# Reading a minibinder's interface with a DUF222 protein

The target is a DUF222 domain-containing protein from Sphaerisporangium, and the sequence here may be just one domain of it. Its binding site is mostly helical, with a stretch of loop, and mixes hydrophobic patches with polar and acidic side chains.

Target sequence: MDLKIDDILGKLQLPEKSVPLCLRADLQARFDTLERDLRAAQRAPEQDSLAGSGATAREIANQIEAIRTEMQAHTVAFLLRALPNKEWSDLLKQHPPRKGNQGDLVSDYNTETFPVAALAACCKSPKMTEDQAGQLVDAITNGQWSRLTMAIGELNNGGGDIPFSVAASALAGGTPTS

Starting minibinder, 63 residues: MFKKVKLDPRFRFFFAMFMKDKLKRKNGSSELSEEVVEELASILEGAGFDPEDIEFVVSFARR

Modelled complex:
Amino acid sequence: MDLKIDDILGKLQLPEKSVPLCLRADLQARFDTLERDLRAAQRAPEQDSLAGSGATAREIANQIEAIRTEMQAHTVAFLLRALPNKEWSDLLKQHPPRKGNQGDLVSDYNTETFPVAALAACCKSPKMTEDQAGQLVDAITNGQWSRLTMAIGELNNGGGDIPFSVAASALAGGTPTS
Amino acid sequence: MFKKVKLDPRFRFFFAMFMKDKLKRKNGSSELSEEVVEELASILEGAGFDPEDIEFVVSFARR
Repeated sequence: MDLKIDDILGKLQLPEKSVPLCLRADLQARFDTLERDLRAAQRAPEQDSLAGSGATAREIANQIEAIRTEMQAHTVAFLLRALPNKEWSDLLKQHPPRKGNQGDLVSDYNTETFPVAALAACCKSPKMTEDQAGQLVDAITNGQWSRLTMAIGELNNGGGDIPFSVAASALAGGTPTS
Repeated sequence: MFKKVKLDPRFRFFFAMFMKDKLKRKNGSSELSEEVVEELASILEGAGFDPEDIEFVVSFARR
């Protein structure tokens, strides 16, 4: 008696994704500068003295390694998990479209509050309230926020492998749907 | 047009992904046909969205 729905549900795990974000943009900028300088030093890797050319490139490489280490110390892994379909739907209902906002009406959710709420709900580590999630979104770059947004979307609605969409289609082949 | 809908840049990407995923669920497909994508464009145009935002959302839906 293999693969009963109860066995499938017992084994089903919601998808998770870890998004590492370095909190120190100044370190990222220094890294980018040093990497450019290293490429320049390597582009002229003549047979000049191993102390001269090699030392300069080696000094830059050492600085890059120090920056990477410091960046790792300031990197937080945001562990995101998909919400069950019911919890996702309930969250949307808590963030209805604002009256007179055409963007909200088209999407059928509050475009300025739901994304923040979705981050707070999906992020299992570190845990955050919606107010804290809003503070985070306002403090990070658009690129960092886009990485979190992409992960949330892929986990809950995209990916092509989001189980609640695929599972509903598969179950419709063997069970009634409406 | 001064009445054009302009999405907040902080949340435009989330909007684009949400709209794409909504359409994928509605159509039961992991990919959206050009017909569905053009319908999305028409909805956004009719709602008065800024052309740059329309292009962003529609371009994302095509990926």

Every structure and outcome here is computed rather than measured, so any of them may be mistaken. All mutations are in the binder, and each mutant is built from and compared with the reference, the best design so far. We begin with the starting design in that role.

## p.Phe14Leu, p.Phe18Leu and p.Arg25Tyr

Q: Can you tell me whether p.Phe14Leu, p.Phe18Leu and p.Arg25Tyr damage the interface?

A: Yes, predicted binding suffers greatly. All three sit in the binder's first helix. In the reference, Phe14 nestles among target Tyr109, Phe114, Pro115, Ala118 and Thr149, Phe18 meets target Leu92 and Tyr109, and Arg25 hydrogen-bonds to target Asn157. The mutant cannot be placed reliably, perhaps because the leucines fit poorly where the rings lie.

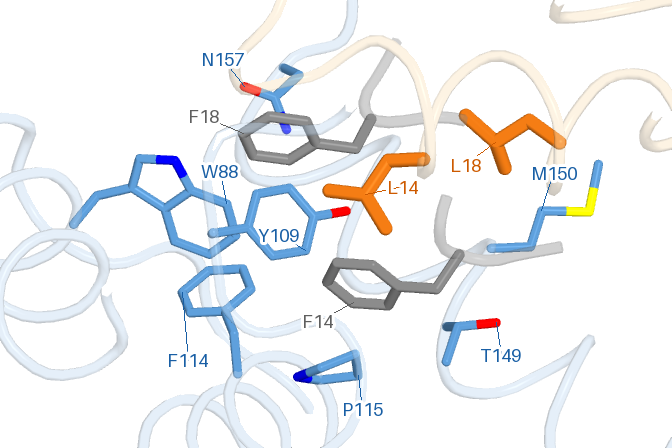
Binder mutations p.Phe14Leu and p.Phe18Leu, old side chains gray and new ones orange, with target Tyr109, Phe114 and Pro115 in blue. Only one of the repeated predictions is pictured each time, with dashes for its possible hydrogen bonds; the description keeps to bonds found in a majority of the models.

## p.Met17His, p.Arg25Lys and p.Leu44Trp

Q: What is your verdict on p.Met17His, p.Arg25Lys and p.Leu44Trp: a help, a hindrance, or neither?

A: A major hindrance to predicted binding, with no dependable bound model. Met17 normally rests against target Thr149, Met150 and Gly153, while Leu44, in the second helix, grazes target Val106. Histidine may be too polar for its patch, or tryptophan too bulky.

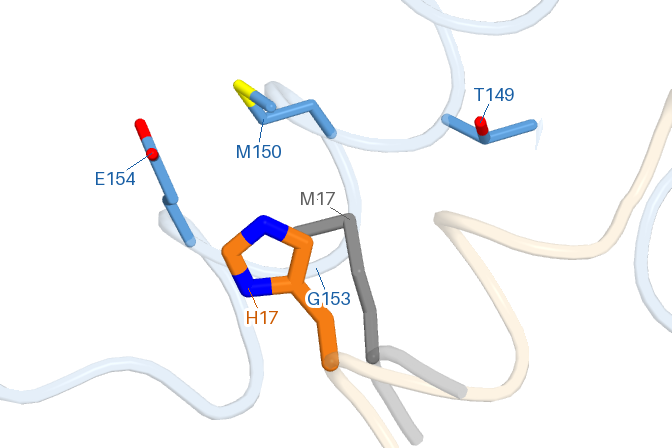
Binder mutation p.Met17His beside target Thr149, Met150, Gly153 and Glu154.

## p.Phe11Ile and p.Phe49Ile

Q: Do p.Phe11Ile and p.Phe49Ile render the binder less effective?

A: Yes, it is predicted to be far less effective. Both rings sit in binder loops: Phe11 contacts target Glu112, Pro115, Val116, Val137 and Trp145, and Phe49 covers target Gly103 and Val106. Isoleucine is still greasy, yet the mutant finds no convincing position, suggesting that shape or size matters at one site or both.

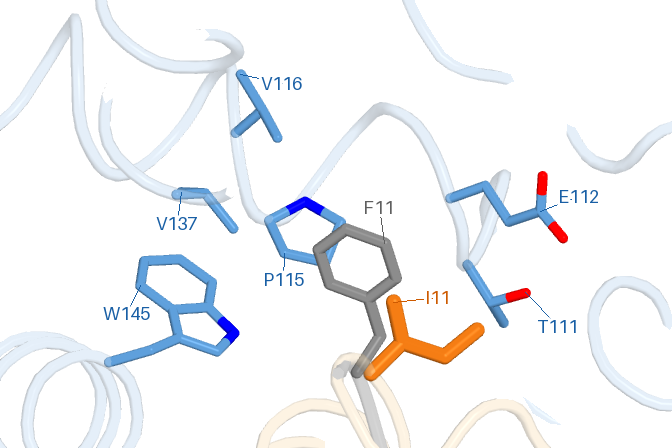
Binder mutation p.Phe11Ile, laid onto the reference pose, near target Pro115, Val116 and Trp145.

## p.Met17Leu, p.Met19Ile and p.Asp21Gln

Q: Tell me, does the mutant with p.Met17Leu, p.Met19Ile and p.Asp21Gln gain or lose affinity?

A: It loses a great deal of predicted affinity. Along the first helix, Ile19 keeps the contacts with target Val106 and Ser107, and Gln21 still meets target Asn157. Leu17, however, gives up target Thr149 and Met150 and only brushes Gly153 and Glu154. Losing methionine's reach there is a plausible cause, though it is not tested alone.

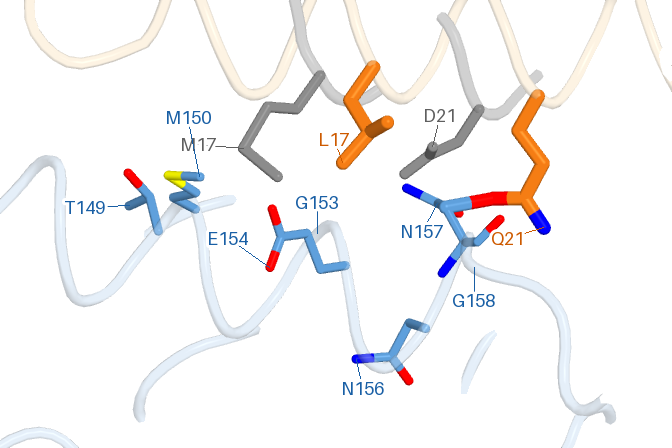
Binder mutations p.Met17Leu and p.Asp21Gln with target Thr149, Met150, Gly153 and Asn157.

## p.Phe14Lys and p.Arg25Lys

Q: Would you say that p.Phe14Lys and p.Arg25Lys harm the interface?

A: Yes, modelled binding suffers severely, and the placement becomes uncertain. Position 25 keeps its positive charge, whereas position 14 trades a ring for a charge. Burying lysine against target Phe114 and Pro115 would probably be costly.

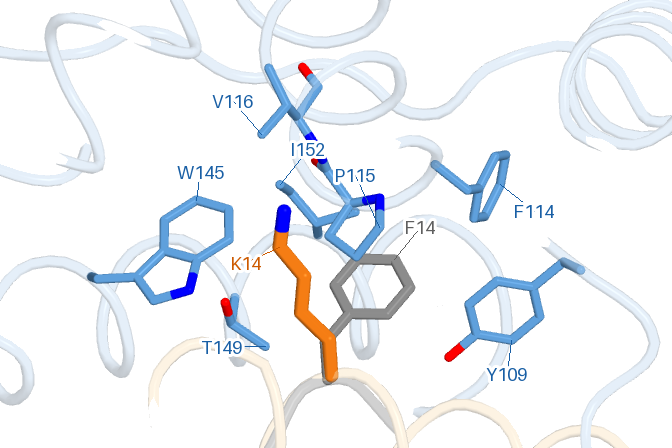
Binder mutation p.Phe14Lys, overlaid on the reference pose, among target Tyr109, Phe114, Pro115 and Thr149.

## p.Val5Ile, p.Phe18Ile and p.Asp21Asn

Q: Are p.Val5Ile, p.Phe18Ile and p.Asp21Asn a help, a hindrance, or neither?

A: A large hindrance, by prediction. In the reference, loop residue Val5 touches target Gln102, Phe18 touches target Leu92 and Tyr109, and Asp21 touches target Asn157. Short, branched isoleucine may fit badly at 18, but without a trustworthy complex this remains a guess.

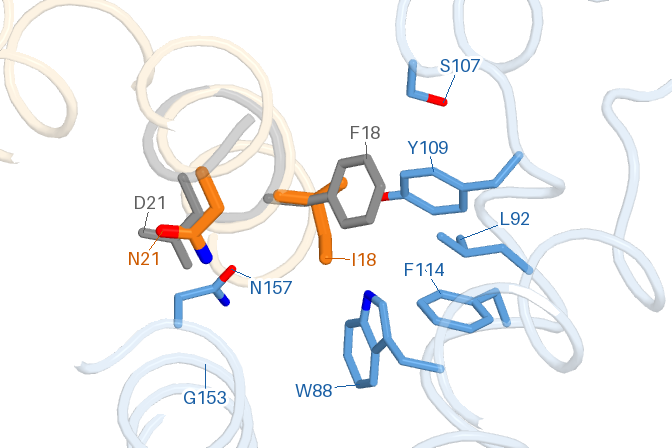
Binder mutations p.Phe18Ile and p.Asp21Asn with target Trp88, Leu92, Tyr109 and Asn157.

## p.Asp8Asn, p.Arg10Lys and p.Phe18Met

Q: Do p.Asp8Asn, p.Arg10Lys and p.Phe18Met make the binder less effective?

A: No, it is predicted to be more effective. Loop residue Asp8 holds a negative charge near target Glu112, whereas neutral Asn8 lies against that glutamate and hydrogen-bonds to it. Nearby, Lys10 preserves arginine's salt bridge to target Asp138 and backbone hydrogen bond to Trp145, adding contact with Val137. Met18 keeps target Tyr109 and exchanges Leu92 for Trp88.

Elsewhere, binder Phe14 trades target Tyr109 for Trp145, and binder Met19 loses target Ser107. Relief of charge repulsion is an attractive explanation, but no single mutation can take the credit. All three carry forward in the new reference.

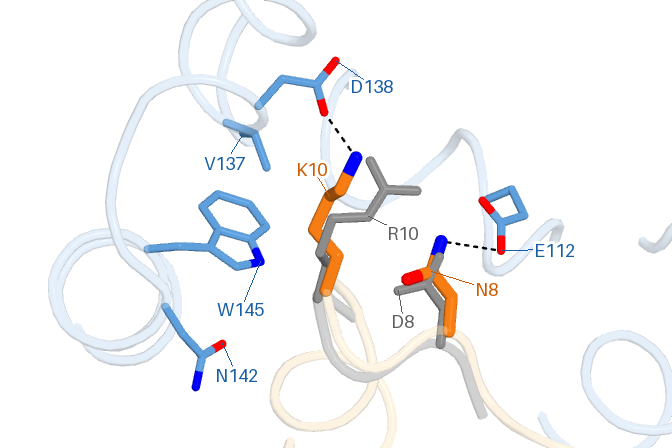
Binder mutations p.Arg10Lys and p.Asp8Asn with target Glu112, Val137, Asp138 and Trp145.

## p.Phe13Gln, p.Leu44Glu and p.Ala47Pro

Q: Does affinity rise or fall with p.Phe13Gln, p.Leu44Glu and p.Ala47Pro?

A: Computed affinity falls steeply, and no credible pose emerges. Phe13, in the first helix, normally covers target Ser146, Thr149 and Met150, and Ala47 meets target Gln102. Glutamine may cover that patch poorly, while a new charge at 44 and proline at 47 could unsettle the second helix.

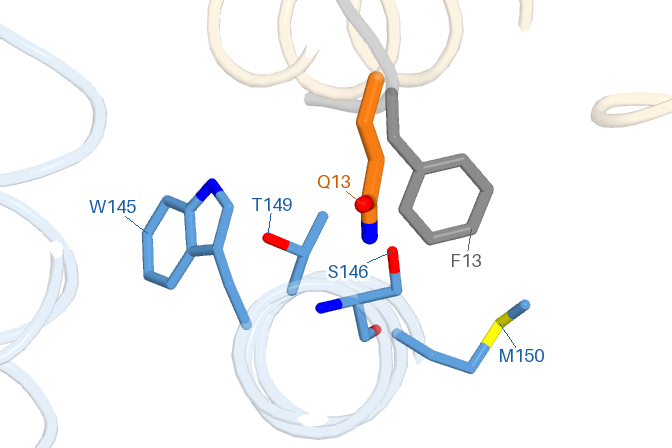
Binder mutation p.Phe13Gln, superimposed on the reference pose, near target Ser146, Thr149 and Met150.

## p.Phe15Tyr, p.Arg25Lys and p.Ala47Ser

Q: Can you tell whether p.Phe15Tyr, p.Arg25Lys and p.Ala47Ser damage the interface?

A: No, predicted binding holds about level. Tyr15, in the first helix, retains target Ser107 and Thr111 and adds a hydrogen bond to the backbone of Gly103. Lys25 loses the hydrogen bond to target Asn157, Ser47 still meets target Gln102, and binder Met19 shifts from target Val106 to Ser107. Gains and losses may cancel, and the mutations are not kept.

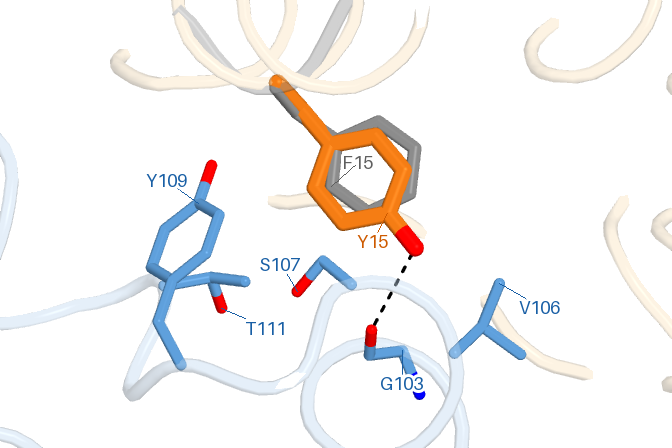
Binder mutation p.Phe15Tyr beside target Gly103, Ser107 and Thr111.

## p.Lys10His and p.Met18Phe

Q: How would you judge p.Lys10His with p.Met18Phe: help, hindrance, or neither?

A: A severe hindrance in the prediction, leaving the binding position unresolved. Histidine is shorter than lysine and mostly neutral, so it probably cannot sustain the salt bridge to target Asp138. The starting design accommodates Phe18, which points suspicion toward His10 without proving the case.

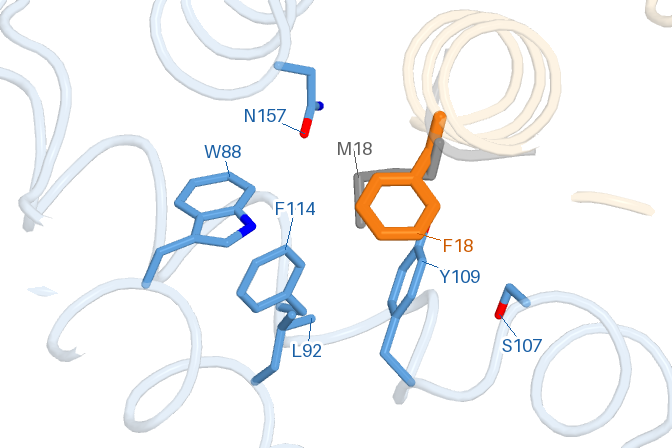
Binder mutation p.Met18Phe near target Trp88, Leu92 and Tyr109.

## p.Phe11Val, p.Phe13Ile and p.Phe14Arg

Q: Is the binder less effective with p.Phe11Val, p.Phe13Ile and p.Phe14Arg?

A: Yes, it is expected to be much less effective, and it has no reliable pose. The mutant removes rings that cover target Pro115, Trp145, Thr149 and their neighbors. Smaller side chains probably leave gaps, while Arg14 would bring charge to the hydrophobic patch around target Phe114 and Ile152.

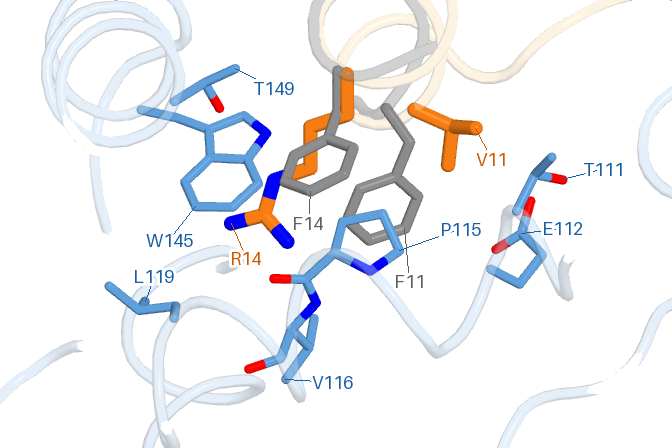
Binder mutations p.Phe14Arg and p.Phe11Val, laid onto the reference pose, with target Pro115, Trp145 and Thr149.

## p.Phe13Leu and p.Ala47Arg

Q: Tell me, does the mutant with p.Phe13Leu and p.Ala47Arg gain or lose affinity?

A: It gains predicted affinity. Leu13 covers target Ser146, Thr149 and Met150, as phenylalanine does. Where Ala47 simply touches target Gln102, the longer Arg47 hydrogen-bonds to it and leans on Val106. Binder Phe15, Met19 and Phe49 pick up target Gly103, Ser107 and Gln102, respectively.

Against that, binder Phe14 loses target Trp145, and binder Arg25 loses its hydrogen bond to target Asn157. A closer fit along the target helix bearing Gln102 may explain the gain, though neither mutation is isolated. Both pass into the new reference.

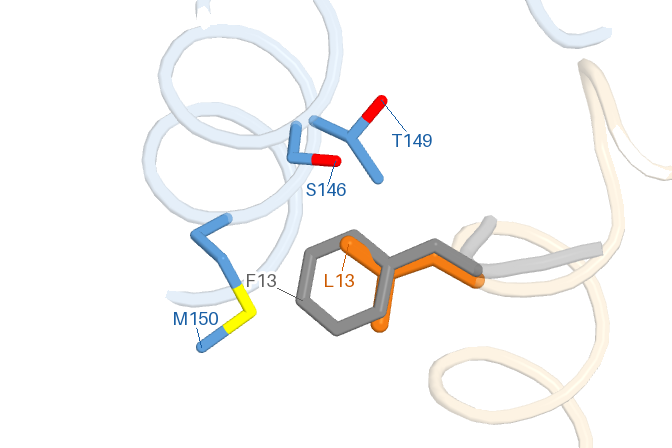
Binder mutation p.Phe13Leu beside target Ser146, Thr149 and Met150.

## p.Phe11Leu, p.Phe15Val and p.Phe60Ile

Q: Would you expect p.Phe11Leu, p.Phe15Val and p.Phe60Ile to harm the interface?

A: Yes, computed binding suffers heavily. Leu11 loses target Val116, and Val15 keeps target Thr111 but not Gly103 or Ser107. In the third helix, Ile60 lacks phenylalanine's contact with target Met150. Binder Leu13 also loses that methionine, and binder Met19 leaves target Val106 and Ser107, so the smaller side chains seem to loosen the wider interface.

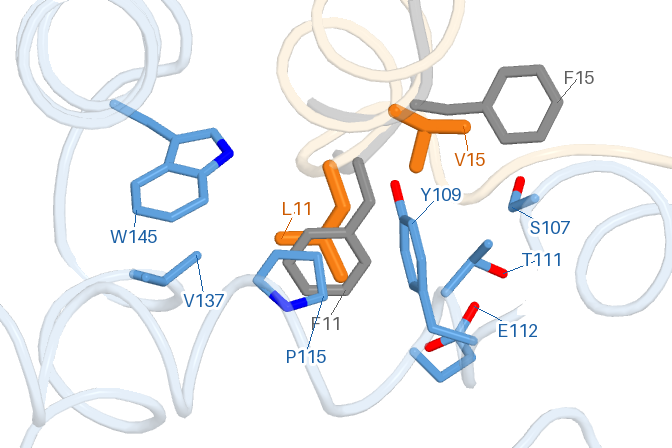
Binder mutations p.Phe11Leu and p.Phe15Val with target Ser107, Thr111, Pro115 and Trp145.

## p.Leu13Arg, p.Leu44Ala and p.Phe60Leu

Q: Your verdict on p.Leu13Arg, p.Leu44Ala and p.Phe60Leu: help, hindrance, or neither?

A: A great hindrance to modelled binding, with no clear docking position. Leu13 and Phe60 both contact target Met150 in the reference, and a charge and a smaller side chain may spoil that cluster. Ala44 might also weaken the binder's own packing.

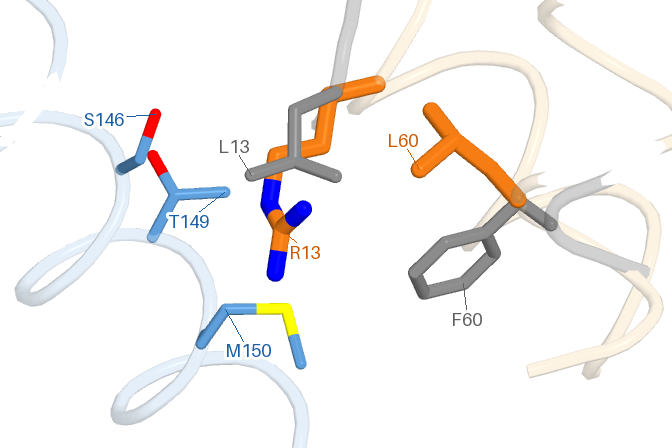
Binder mutations p.Leu13Arg and p.Phe60Leu, overlaid on the reference pose, near target Ser146, Thr149 and Met150.

## p.Phe11Lys and p.Phe60Leu

Q: Do p.Phe11Lys and p.Phe60Leu leave the binder less effective?

A: Yes, far less effective, as modelled. Lys11 forms a salt bridge with target Glu112 and hydrogen-bonds to its backbone, but abandons Val116 and Trp145. Leu60 leaves target Met150 and merely skims Pro163. Binder Lys10 loses its salt bridge to target Asp138, gaining hydrogen bonds to the backbones of Val137 and Ile140. The new polar contacts apparently cannot repay what is lost.

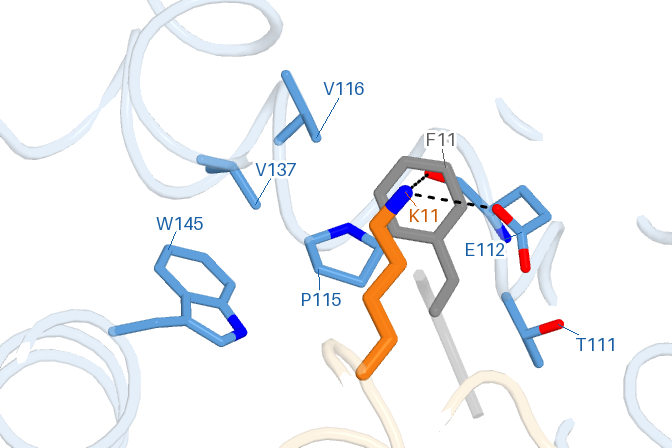
Binder mutation p.Phe11Lys among target Glu112, Pro115, Val116 and Trp145.

## p.Phe11Gln, p.Arg47Met and p.Phe60Ile

Q: Is affinity gained or lost with p.Phe11Gln, p.Arg47Met and p.Phe60Ile?

A: Much predicted affinity is lost, and the complex is too uncertain to read. Gln11 puts a polar group where a ring meets target Val116 and Trp145, Met47 cannot replace arginine's hydrogen bond to target Gln102, and Ile60 may again miss target Met150. Any of these could contribute.

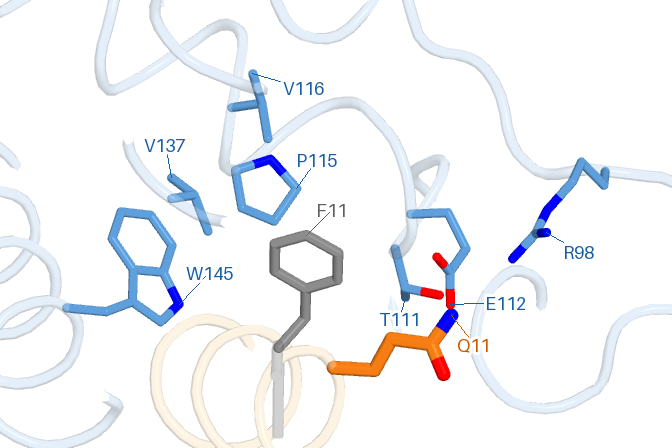
Binder mutation p.Phe11Gln, superimposed on the reference pose, near target Glu112, Val116 and Trp145.

## p.Lys10Arg, p.Leu13Tyr and p.Phe49Asp

Q: Can you tell me whether p.Lys10Arg, p.Leu13Tyr and p.Phe49Asp damage the interface?

A: Yes, predicted binding suffers badly, with no settled pose. Arg10 pairs with target Asp138 in the starting design, making it the least likely culprit. Asp49 substitutes a charge for the ring lying on target Gln102, Gly103 and Val106, and the hydroxyl of Tyr13 may also fit poorly.

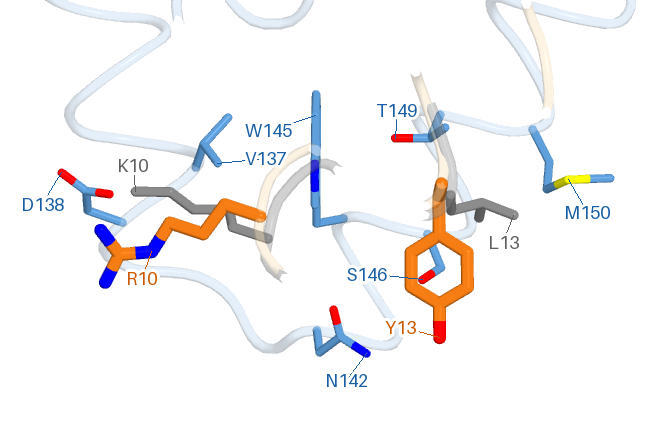
Binder mutations p.Lys10Arg and p.Leu13Tyr, laid onto the reference pose, with target Asp138, Trp145 and Met150.

## What this target wants from a binder

The best design overall carries p.Asp8Asn, p.Arg10Lys, p.Phe13Leu, p.Phe18Met and p.Ala47Arg. It is predicted to bind better than the starting design, and its interface is modelled with confidence.

Final sequence: MFKKVKLNPKFRLFFAMMMKDKLKRKNGSSELSEEVVEELASILEGRGFDPEDIEFVVSFARR

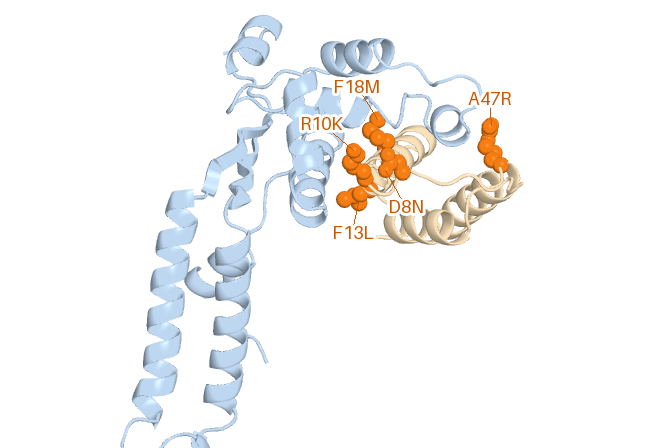
The whole final complex, target pale blue and binder pale orange, with side chains that differ from the start as orange spheres.

The predictions favor a hydrophobic face built on the binder's first helix and the loop before it. Phe11 and Phe14 form its center around target Pro115, Phe15 and Phe49 meet the target helix bearing Gly103, and Phe60 reaches target Met150. Leucine or phenylalanine suits position 13, position 15 appears to accept tyrosine, and the best design has flexible methionines at 17, 18 and 19.

Around that face, the predictions favor matched polar partners: neutral Asn8 beside target Glu112, a positive residue at 10 for target Asp138, and Arg47 for target Gln102. The hydrogen bond from binder Arg25 appears dispensable.

Because the mutations always come in groups, these preferences are inferences. With that caution, the predictions argue against shrinking the rings at 11, 14, 15, 49 and 60, placing charged or strongly polar side chains at 11, 13, 14 or 49, and giving up hydrophobic packing for a new salt bridge.